The target is a MarR family winged helix-turn-helix transcriptional regulator from Sphingobium; proteins of this family bind DNA and typically work as dimers. The binder is a 91-residue helical minibinder.

Target sequence: MSEAAVERTEQLKERGFQLAGLEHTFGFLLHAAWRDASTTFNKFFAGTDVTPSAYSVLLLIHSNPGCAPGDLSEIMGITSNNMTRLLDDLVKRGFVAREVSEADRRVRLLRMTAAGTDFLAELRRCHDAYEAHFDARIGQERVAQLCELLRRFG
Starting binder sequence: GKKEKRELFRLYREVKKKLEKGEEVSEEDKENLKRFFEYLAKNFKKYPEVRNAAKAYAKLDLEEYKEALLLLIVDHFNEAMAAYEEEIEEQ

Folding the sequences together gives this model.
Amino acid sequence: MSEAAVERTEQLKERGFQLAGLEHTFGFLLHAAWRDASTTFNKFFAGTDVTPSAYSVLLLIHSNPGCAPGDLSEIMGITSNNMTRLLDDLVKRGFVAREVSEADRRVRLLRMTAAGTDFLAELRRCHDAYEAHFDARIGQERVAQLCELLRRFG
Amino acid sequence: GKKEKRELFRLYREVKKKLEKGEEVSEEDKENLKRFFEYLAKNFKKYPEVRNAAKAYAKLDLEEYKEALLLLIVDHFNEAMAAYEEEIEEQ
């Protein structure tokens, strides 16, 4: 558990709340780990106004110039409407450009701008520190083992 | 040796103080922070949590990092070190 989660649990126990063994169950622990990872992401990415989905999208566009929004939606498992809102924000911020496909003029293909590439370099430093944080807490080998196990649920 | 360890801890604490006060850190400060993590990653086996954190943070290109991100790294490293801080300094 994160430091903040441990403090909250201790406060509840001091108030006499019975946890009934819930704190040892798989679902409880998984949800707590997700909250910790989300909180940690927000700390390391503070000031960027970037969500995990936005960071993933920038990475994918950078690696796949000329990709279509539909491909990103499928890869990331998010709805077309949510992808559109995310891309609209990135375009508005000047990080991503839309281009008409010569092969299919109904399709808008995605490319990084120069500003987007510079911004992504900053985000990669944030992400490297964020990933290193988990290695620091439980060791790189244990993080790798945990990630391997988690893939069996996805 | 012990002299190098004491000097690296002294330098680390100086960089930590600057970051906590919101002061700018120099290129030398960032290099000293990296040297500190590298030293602990290689030479400090008694406390796995501290060594794991030092290993993780030594891999980062800290010279490219802004003060806010460096402070966050230092804060989390201190959490790993909290139970052993005085003992580590004495060794």

All of this is in silico: the structures and the verdicts on binding are both modelled, and nothing has been measured.

The site is mostly one helical stretch of the target, from Glu122 to Gln140, with Lys43 and Phe44 beside it. It mixes small and greasy surface (Ala129, Ala132, Ala136, Phe44) with charge (Glu122, Arg125, Asp128, Asp135, Arg137). The binder meets it with its third helix, the loop that follows and its fourth helix. In the starting model, binder Ala53, Ala56 and Tyr57 lie against the target's alanines, Leu60 and Leu69 add greasy contact, Lys59 hydrogen-bonds to Gln140, Tyr65 sits on Arg125, and Lys66 pairs with Glu122.

The first step is N52Q, on the binder's third helix, where Asn52 rests against target Gly139. The change is predicted to be beneficial, and the variant becomes the reference. Gln52 still touches Gly139 and now hydrogen-bonds to the target backbone at Ala136 and Arg137. The longer amide side chain probably reaches polar groups that asparagine does not.

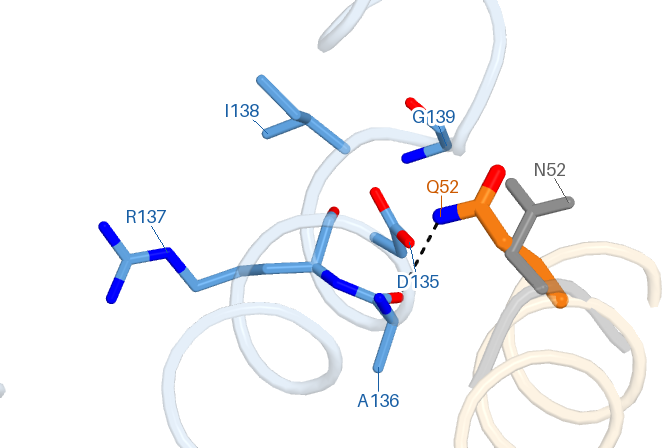
Binder N52Q beside target Asp135, Ala136, Arg137, Ile138 and Gly139, with the old side chain in gray, the new one in orange and the target's residues in blue. The close-ups each come from a single predicted structure, whose polar contacts are dashed; some don't hold up in repeat predictions, and the text doesn't count them.

The next step combines A56L, E64K and L69P. In the reference, Ala56 sits against Asp135 and Ala136, the backbone of Glu64 hydrogen-bonds to Arg125, and Leu69 contacts Phe44, Arg125, Cys126 and Ala129. Predicted binding is strongly reduced, and the reference stays. The model no longer places the binder with confidence, so the contacts cannot apportion blame. Proline inside a helix is a plausible contributor, since it tends to disrupt helices.

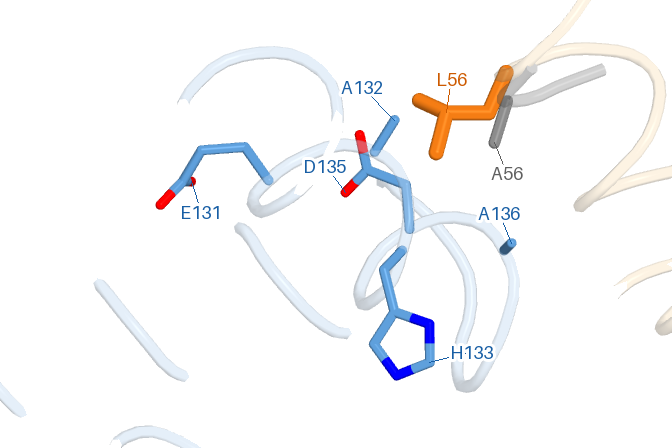
Binder A56L, laid onto the earlier design's pose, near target Glu131, Ala132, His133, Asp135 and Ala136.

E63K reverses a charge in the loop, at a residue with no steady contact to the target. Predicted binding is essentially unchanged, and the reference is kept. Lys63 finds no lasting partner either, which fits a position outside the interface.

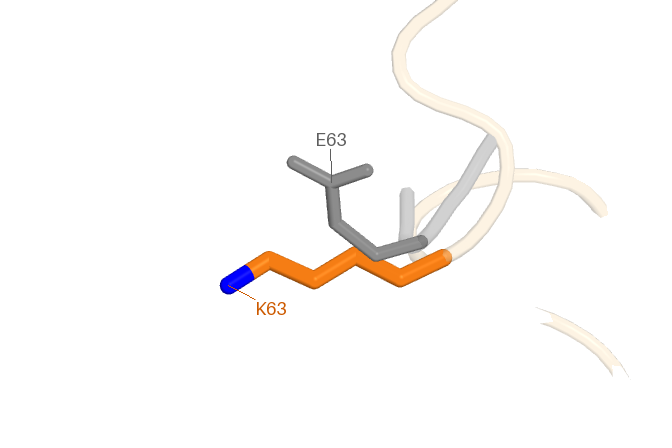
Binder E63K, with no target residue close enough to be drawn.

L60A trims a loop leucine that lies against target Asp128, Ala129 and Ala132. The change is predicted to be roughly neutral, so the reference does not move. Ala60 keeps only a faint touch on Ala132. Elsewhere Tyr57 gains a hydrogen bond to His133 and Glu64 leans on Arg125, while Tyr65 loses its hydrogen bond and His76 its contact with Phe44. These shifts may offset one another.

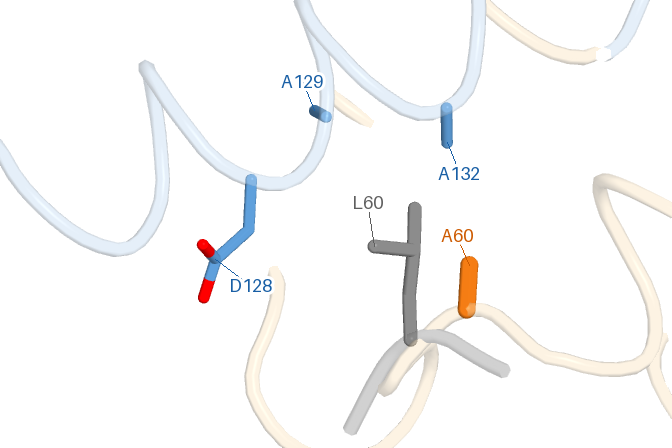
Binder L60A near target Asp128, Ala129 and Ala132.

E64Y puts an aromatic ring in the loop where the reference has Glu64, whose backbone hydrogen-bonds to Arg125. Computed binding stays about level, and the reference stands. Tyr64 keeps the backbone bond and adds side-chain contact with Arg125. That bond comes from the binder's main chain, which may be why the position accepts a different side chain.

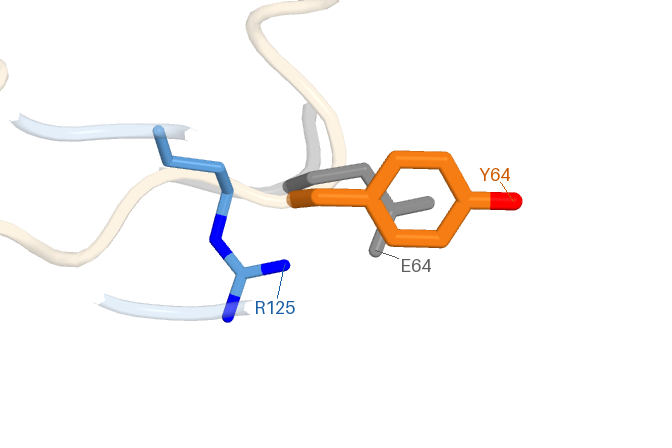
Binder E64Y beside target Arg125.

Three changes arrive together next: A56V, K59R and L72F. Ala56 touches Asp135 and Ala136, Lys59 hydrogen-bonds to Gln140, and Leu72 lies against Lys43 and Phe44. The combination is predicted to be strongly deleterious and is dropped. Without a confident placement, the three effects cannot be separated, though all three side chains are larger than those they replace.

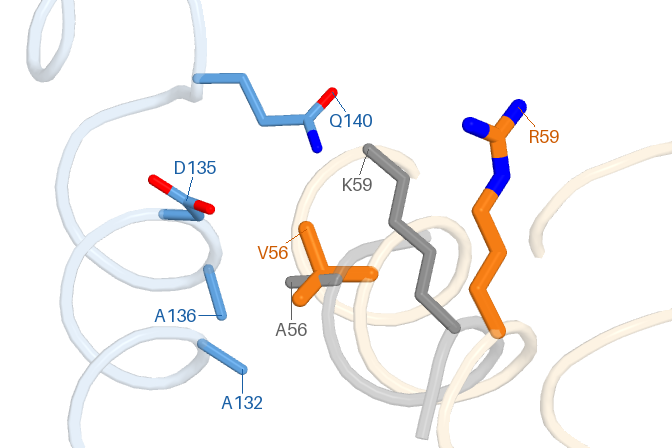
Binder A56V and K59R near target Ala132, Asp135, Ala136 and Gln140.

Y65Q tests the loop tyrosine, which rests on Arg125 and hydrogen-bonds to that residue's backbone. It is predicted to bind more weakly, and the reference remains. Gln65 loses the hydrogen bond and only grazes Arg125. The likely loss is the broad aromatic surface, which suits the long arginine side chain.

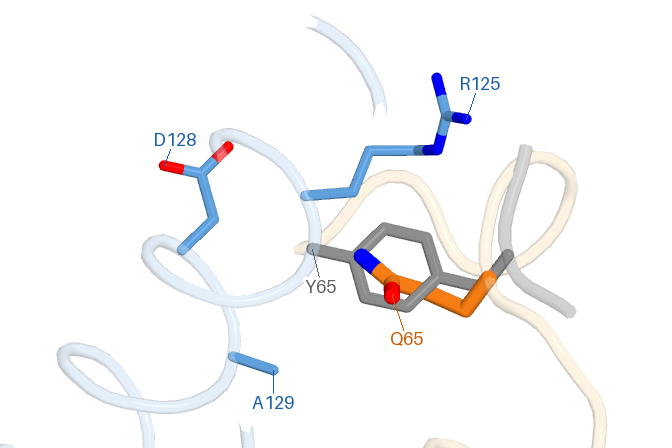
Binder Y65Q near target Arg125, Asp128 and Ala129.

Q52E returns to the third helix and swaps the amide for an acid of nearly the same size. Gln52 hydrogen-bonds to the backbone at Ala136 and Arg137 and touches Gly139. Computed binding goes down, and glutamine stays in the reference. Glu52 makes only light contact with Asp135, Ala136, Gly139 and Gln140. Its negative charge is probably unwelcome so near Asp135.

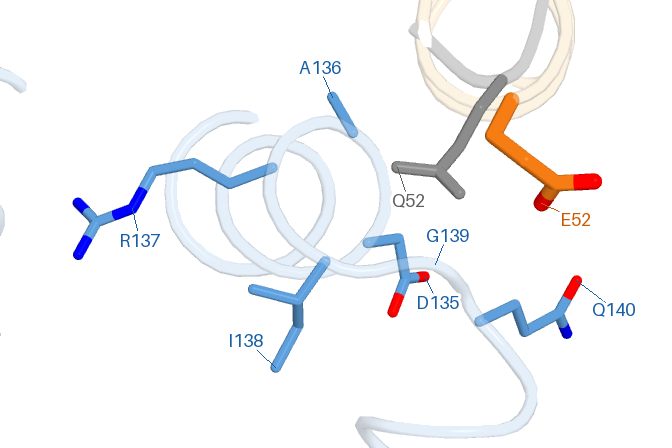
Binder Q52E near target Asp135, Ala136, Arg137, Ile138, Gly139 and Gln140.

The following step makes four changes: Q52T, A53M, L60E and I73L. Besides the contacts of Gln52, the reference has Ala53 against Ala136, Leu60 against Asp128, Ala129 and Ala132, and Ile73 lightly on Ala129. Predicted binding is much weaker, and the variant is set aside. No reliable pose emerges, so no single change can be blamed; L60E does, however, bring an acid close to Asp128.

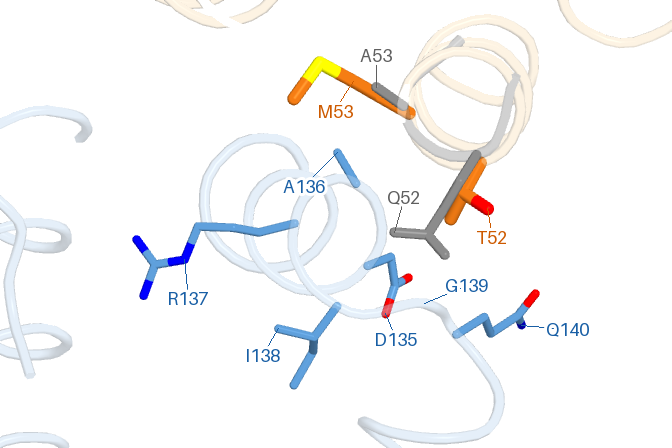
Binder Q52T and A53M, laid onto the earlier design's pose, near target Asp135, Ala136, Arg137, Ile138, Gly139 and Gln140.

Another group of four is A53G, L60I, H76Y and E79Y. Ala53 and Leu60 hold the contacts just described, His76 sits against Phe44 and His133, and Glu79 lies near target Glu3, an unfavorable pairing of like charges. The group is predicted to be deleterious, and the reference survives. Removing the charge at position 79 does not rescue it. The pose is too uncertain to say which change does the harm.

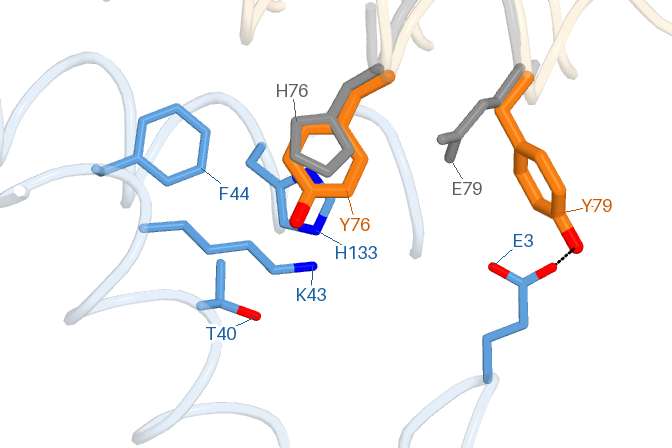
Binder H76Y and E79Y near target Glu3, Thr40, Lys43, Phe44 and His133.

Q52V, A53V and L60F together make this stretch greasier and, at positions 53 and 60, bulkier. They replace the hydrogen-bonding Gln52, the small Ala53 on Ala136, and Leu60 on Asp128, Ala129 and Ala132. Predicted binding falls sharply, leaving the reference in place. The model gives no trustworthy arrangement, but valine certainly cannot supply the side-chain hydrogen bonds of Gln52.

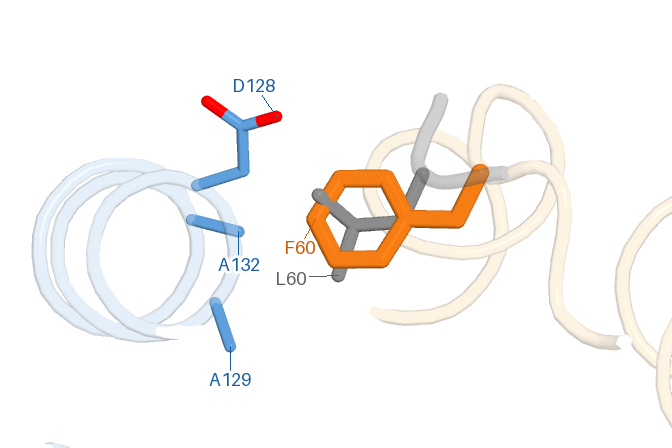
Binder L60F near target Asp128, Ala129 and Ala132.

A53S, A56M, Y65Q and E79D come as a set. They alter the two small alanines facing Ala136, the tyrosine on Arg125 and the acid near Glu3. The set is predicted to bind far more weakly, and it is not kept. Y65Q is already unfavorable alone, so it probably contributes; the uncertain pose leaves the other shares open.

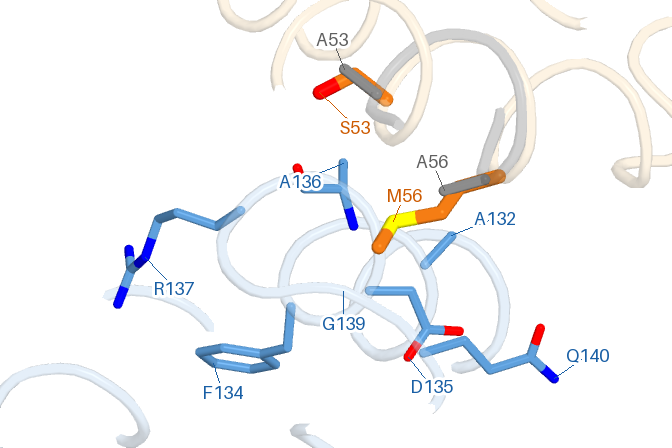
Binder A56M and A53S, laid onto the earlier design's pose, near target Ala132, Phe134, Asp135, Ala136, Arg137, Gly139 and Gln140.

Y65R places a positive charge where Tyr65 rests on Arg125 and bonds to its backbone. Taken alone, the change is predicted to be strongly deleterious, and tyrosine stays. The binder is no longer confidently placed. Repulsion between two arginines, added to the loss of the aromatic ring, is a reasonable explanation.

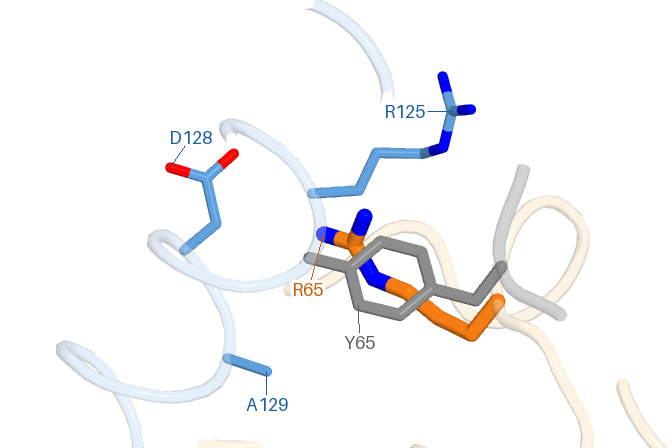
Binder Y65R near target Arg125, Asp128 and Ala129.

E24K, L72A and H76S are made together. Glu24 has no steady target contact, Leu72 lies on Lys43 and Phe44, and His76 touches Phe44 and His133. Predicted binding is improved, and all three changes enter the reference. Ala72 still meets Phe44, and Ser76 hydrogen-bonds to His133, although Tyr65 loses its hydrogen bond to Arg125. Smaller side chains seem to be tolerated beside Phe44, but the gain belongs to the trio, not to any one member.

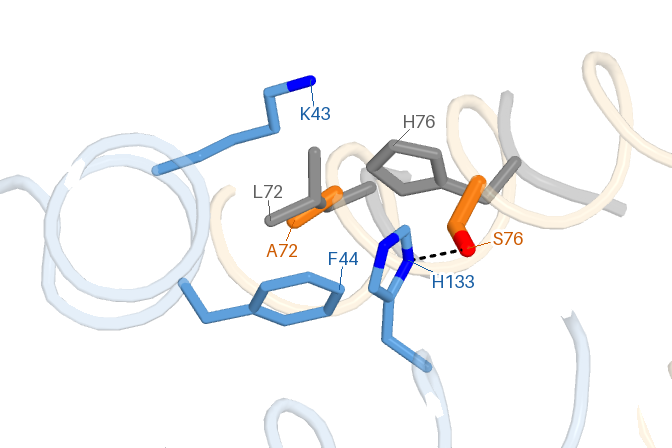
Binder H76S and L72A near target Lys43, Phe44 and His133.

Y57F removes only a hydroxyl from the third helix. Tyr57 lies against Ala132, His133 and Ala136. The change is predicted to bind more tightly, and Phe57 joins the reference. It keeps the same three contacts, while the backbone of Glu64 regains its hydrogen bond to Arg125. In the reference the hydroxyl has no hydrogen-bonding partner on the target, so losing it probably costs little and suits the greasy surroundings.

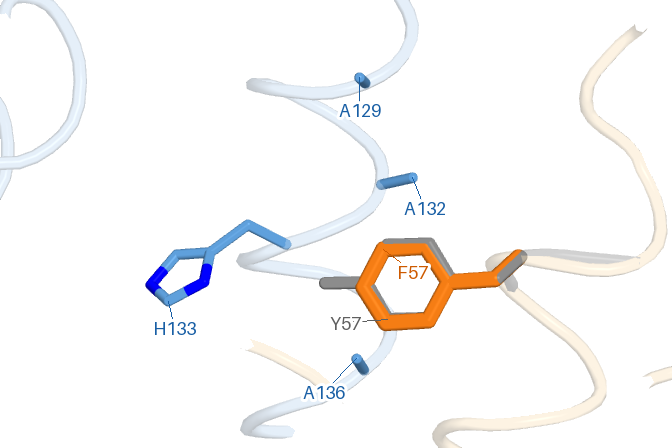
Binder Y57F near target Ala129, Ala132, His133 and Ala136.

K17E, R51Q, I73V and A83P form the next combination. Only Ile73 touches the target, at Ala129; the other three have no steady contact. Computed binding goes up, and the whole set is carried forward. Val73 makes just light contact with Phe44 and Ala129, while Tyr65 regains its hydrogen bond to the Arg125 backbone and also reaches Ala129. The contacts do not show which change is responsible.

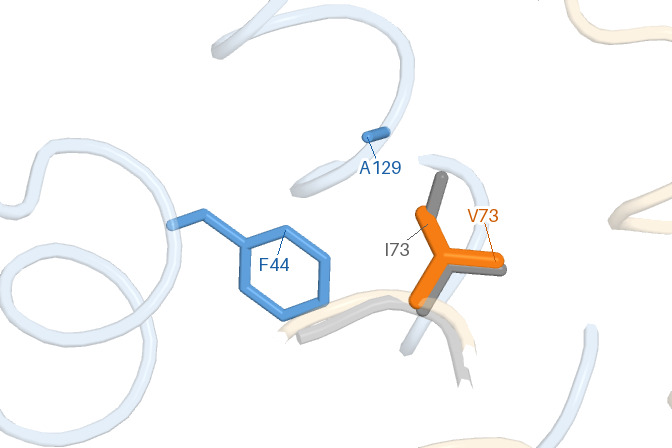
Binder I73V near target Phe44 and Ala129.

Q52D, K59R, L60I and L69Y alter four contact residues at once: Gln52 at the Ala136 backbone and Gly139, Lys59 on Gln140, Leu60 on Asp128, Ala129 and Ala132, and Leu69 on Phe44, Arg125, Cys126 and Ala129. Predicted binding is greatly reduced, so the reference holds. The pose is unreliable and the blame is shared, though Q52D again sets an acid near Asp135.

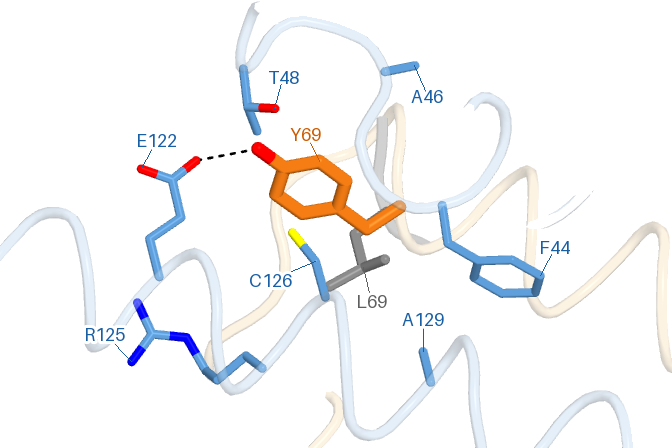
Binder L69Y near target Phe44, Ala46, Thr48, Glu122, Arg125, Cys126 and Ala129.

A53I enlarges the small residue facing Ala136. Predicted binding is weaker, and Ala53 is retained. Ile53 still touches Ala136, and Ser76 gains a backbone hydrogen bond to Arg137, but Phe57 loses His133 while Tyr65 and Leu69 lose Ala129. The extra bulk probably disturbs the neighboring fit.

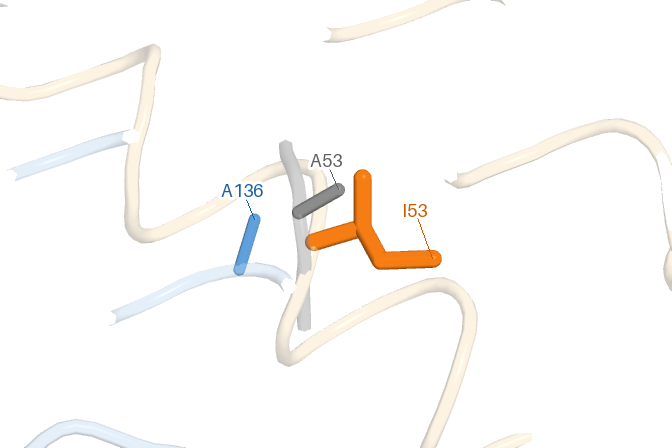
Binder A53I beside target Ala136.

The best design is therefore the one that took in K17E, R51Q, I73V and A83P. It is predicted to bind far more tightly than the starting binder, with a confidently modelled interface in which Glu79 now pairs with Arg137.

Final binder sequence: GKKEKRELFRLYREVKEKLEKGEKVSEEDKENLKRFFEYLAKNFKKYPEVQQAAKAFAKLDLEEYKEALLLAVVDSFNEAMAPYEEEIEEQ

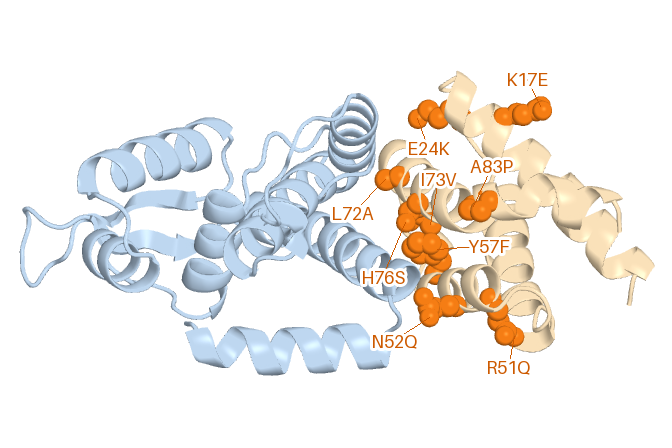
The whole final complex, with the target in pale blue, the binder in pale orange and the side chains that differ from the start as orange spheres.

For this target, the predictions favor a closely fitted third helix. Position 52 wants a neutral side chain long enough to hydrogen-bond to the backbone near Ala136: glutamine beats asparagine and glutamate in direct comparisons. Position 53 should stay small, since isoleucine alone weakens predicted binding. Alanine also looks best at 56, though larger residues there were tried only in failing combinations. At 57, phenylalanine is preferred to tyrosine against Ala132, His133 and Ala136.

In the loop, Tyr65 is the clearest requirement: it needs its aromatic ring over Arg125, and a positive charge there is especially harmful. Position 64 accepts glutamate or tyrosine, and 60 tolerates alanine, so neither side chain appears critical. Lys66, facing Glu122, was never changed; its opposite charge is a sensible feature to keep.

The evidence is softer elsewhere. Lys59 and Leu69 make good contacts, and their replacements appear only in failing groups. Small residues at 72 and 76 look compatible with Phe44 and His133, but they arrived together. The main things to avoid are acids near Asp135, added bulk against Ala136 and positive charge against Arg125.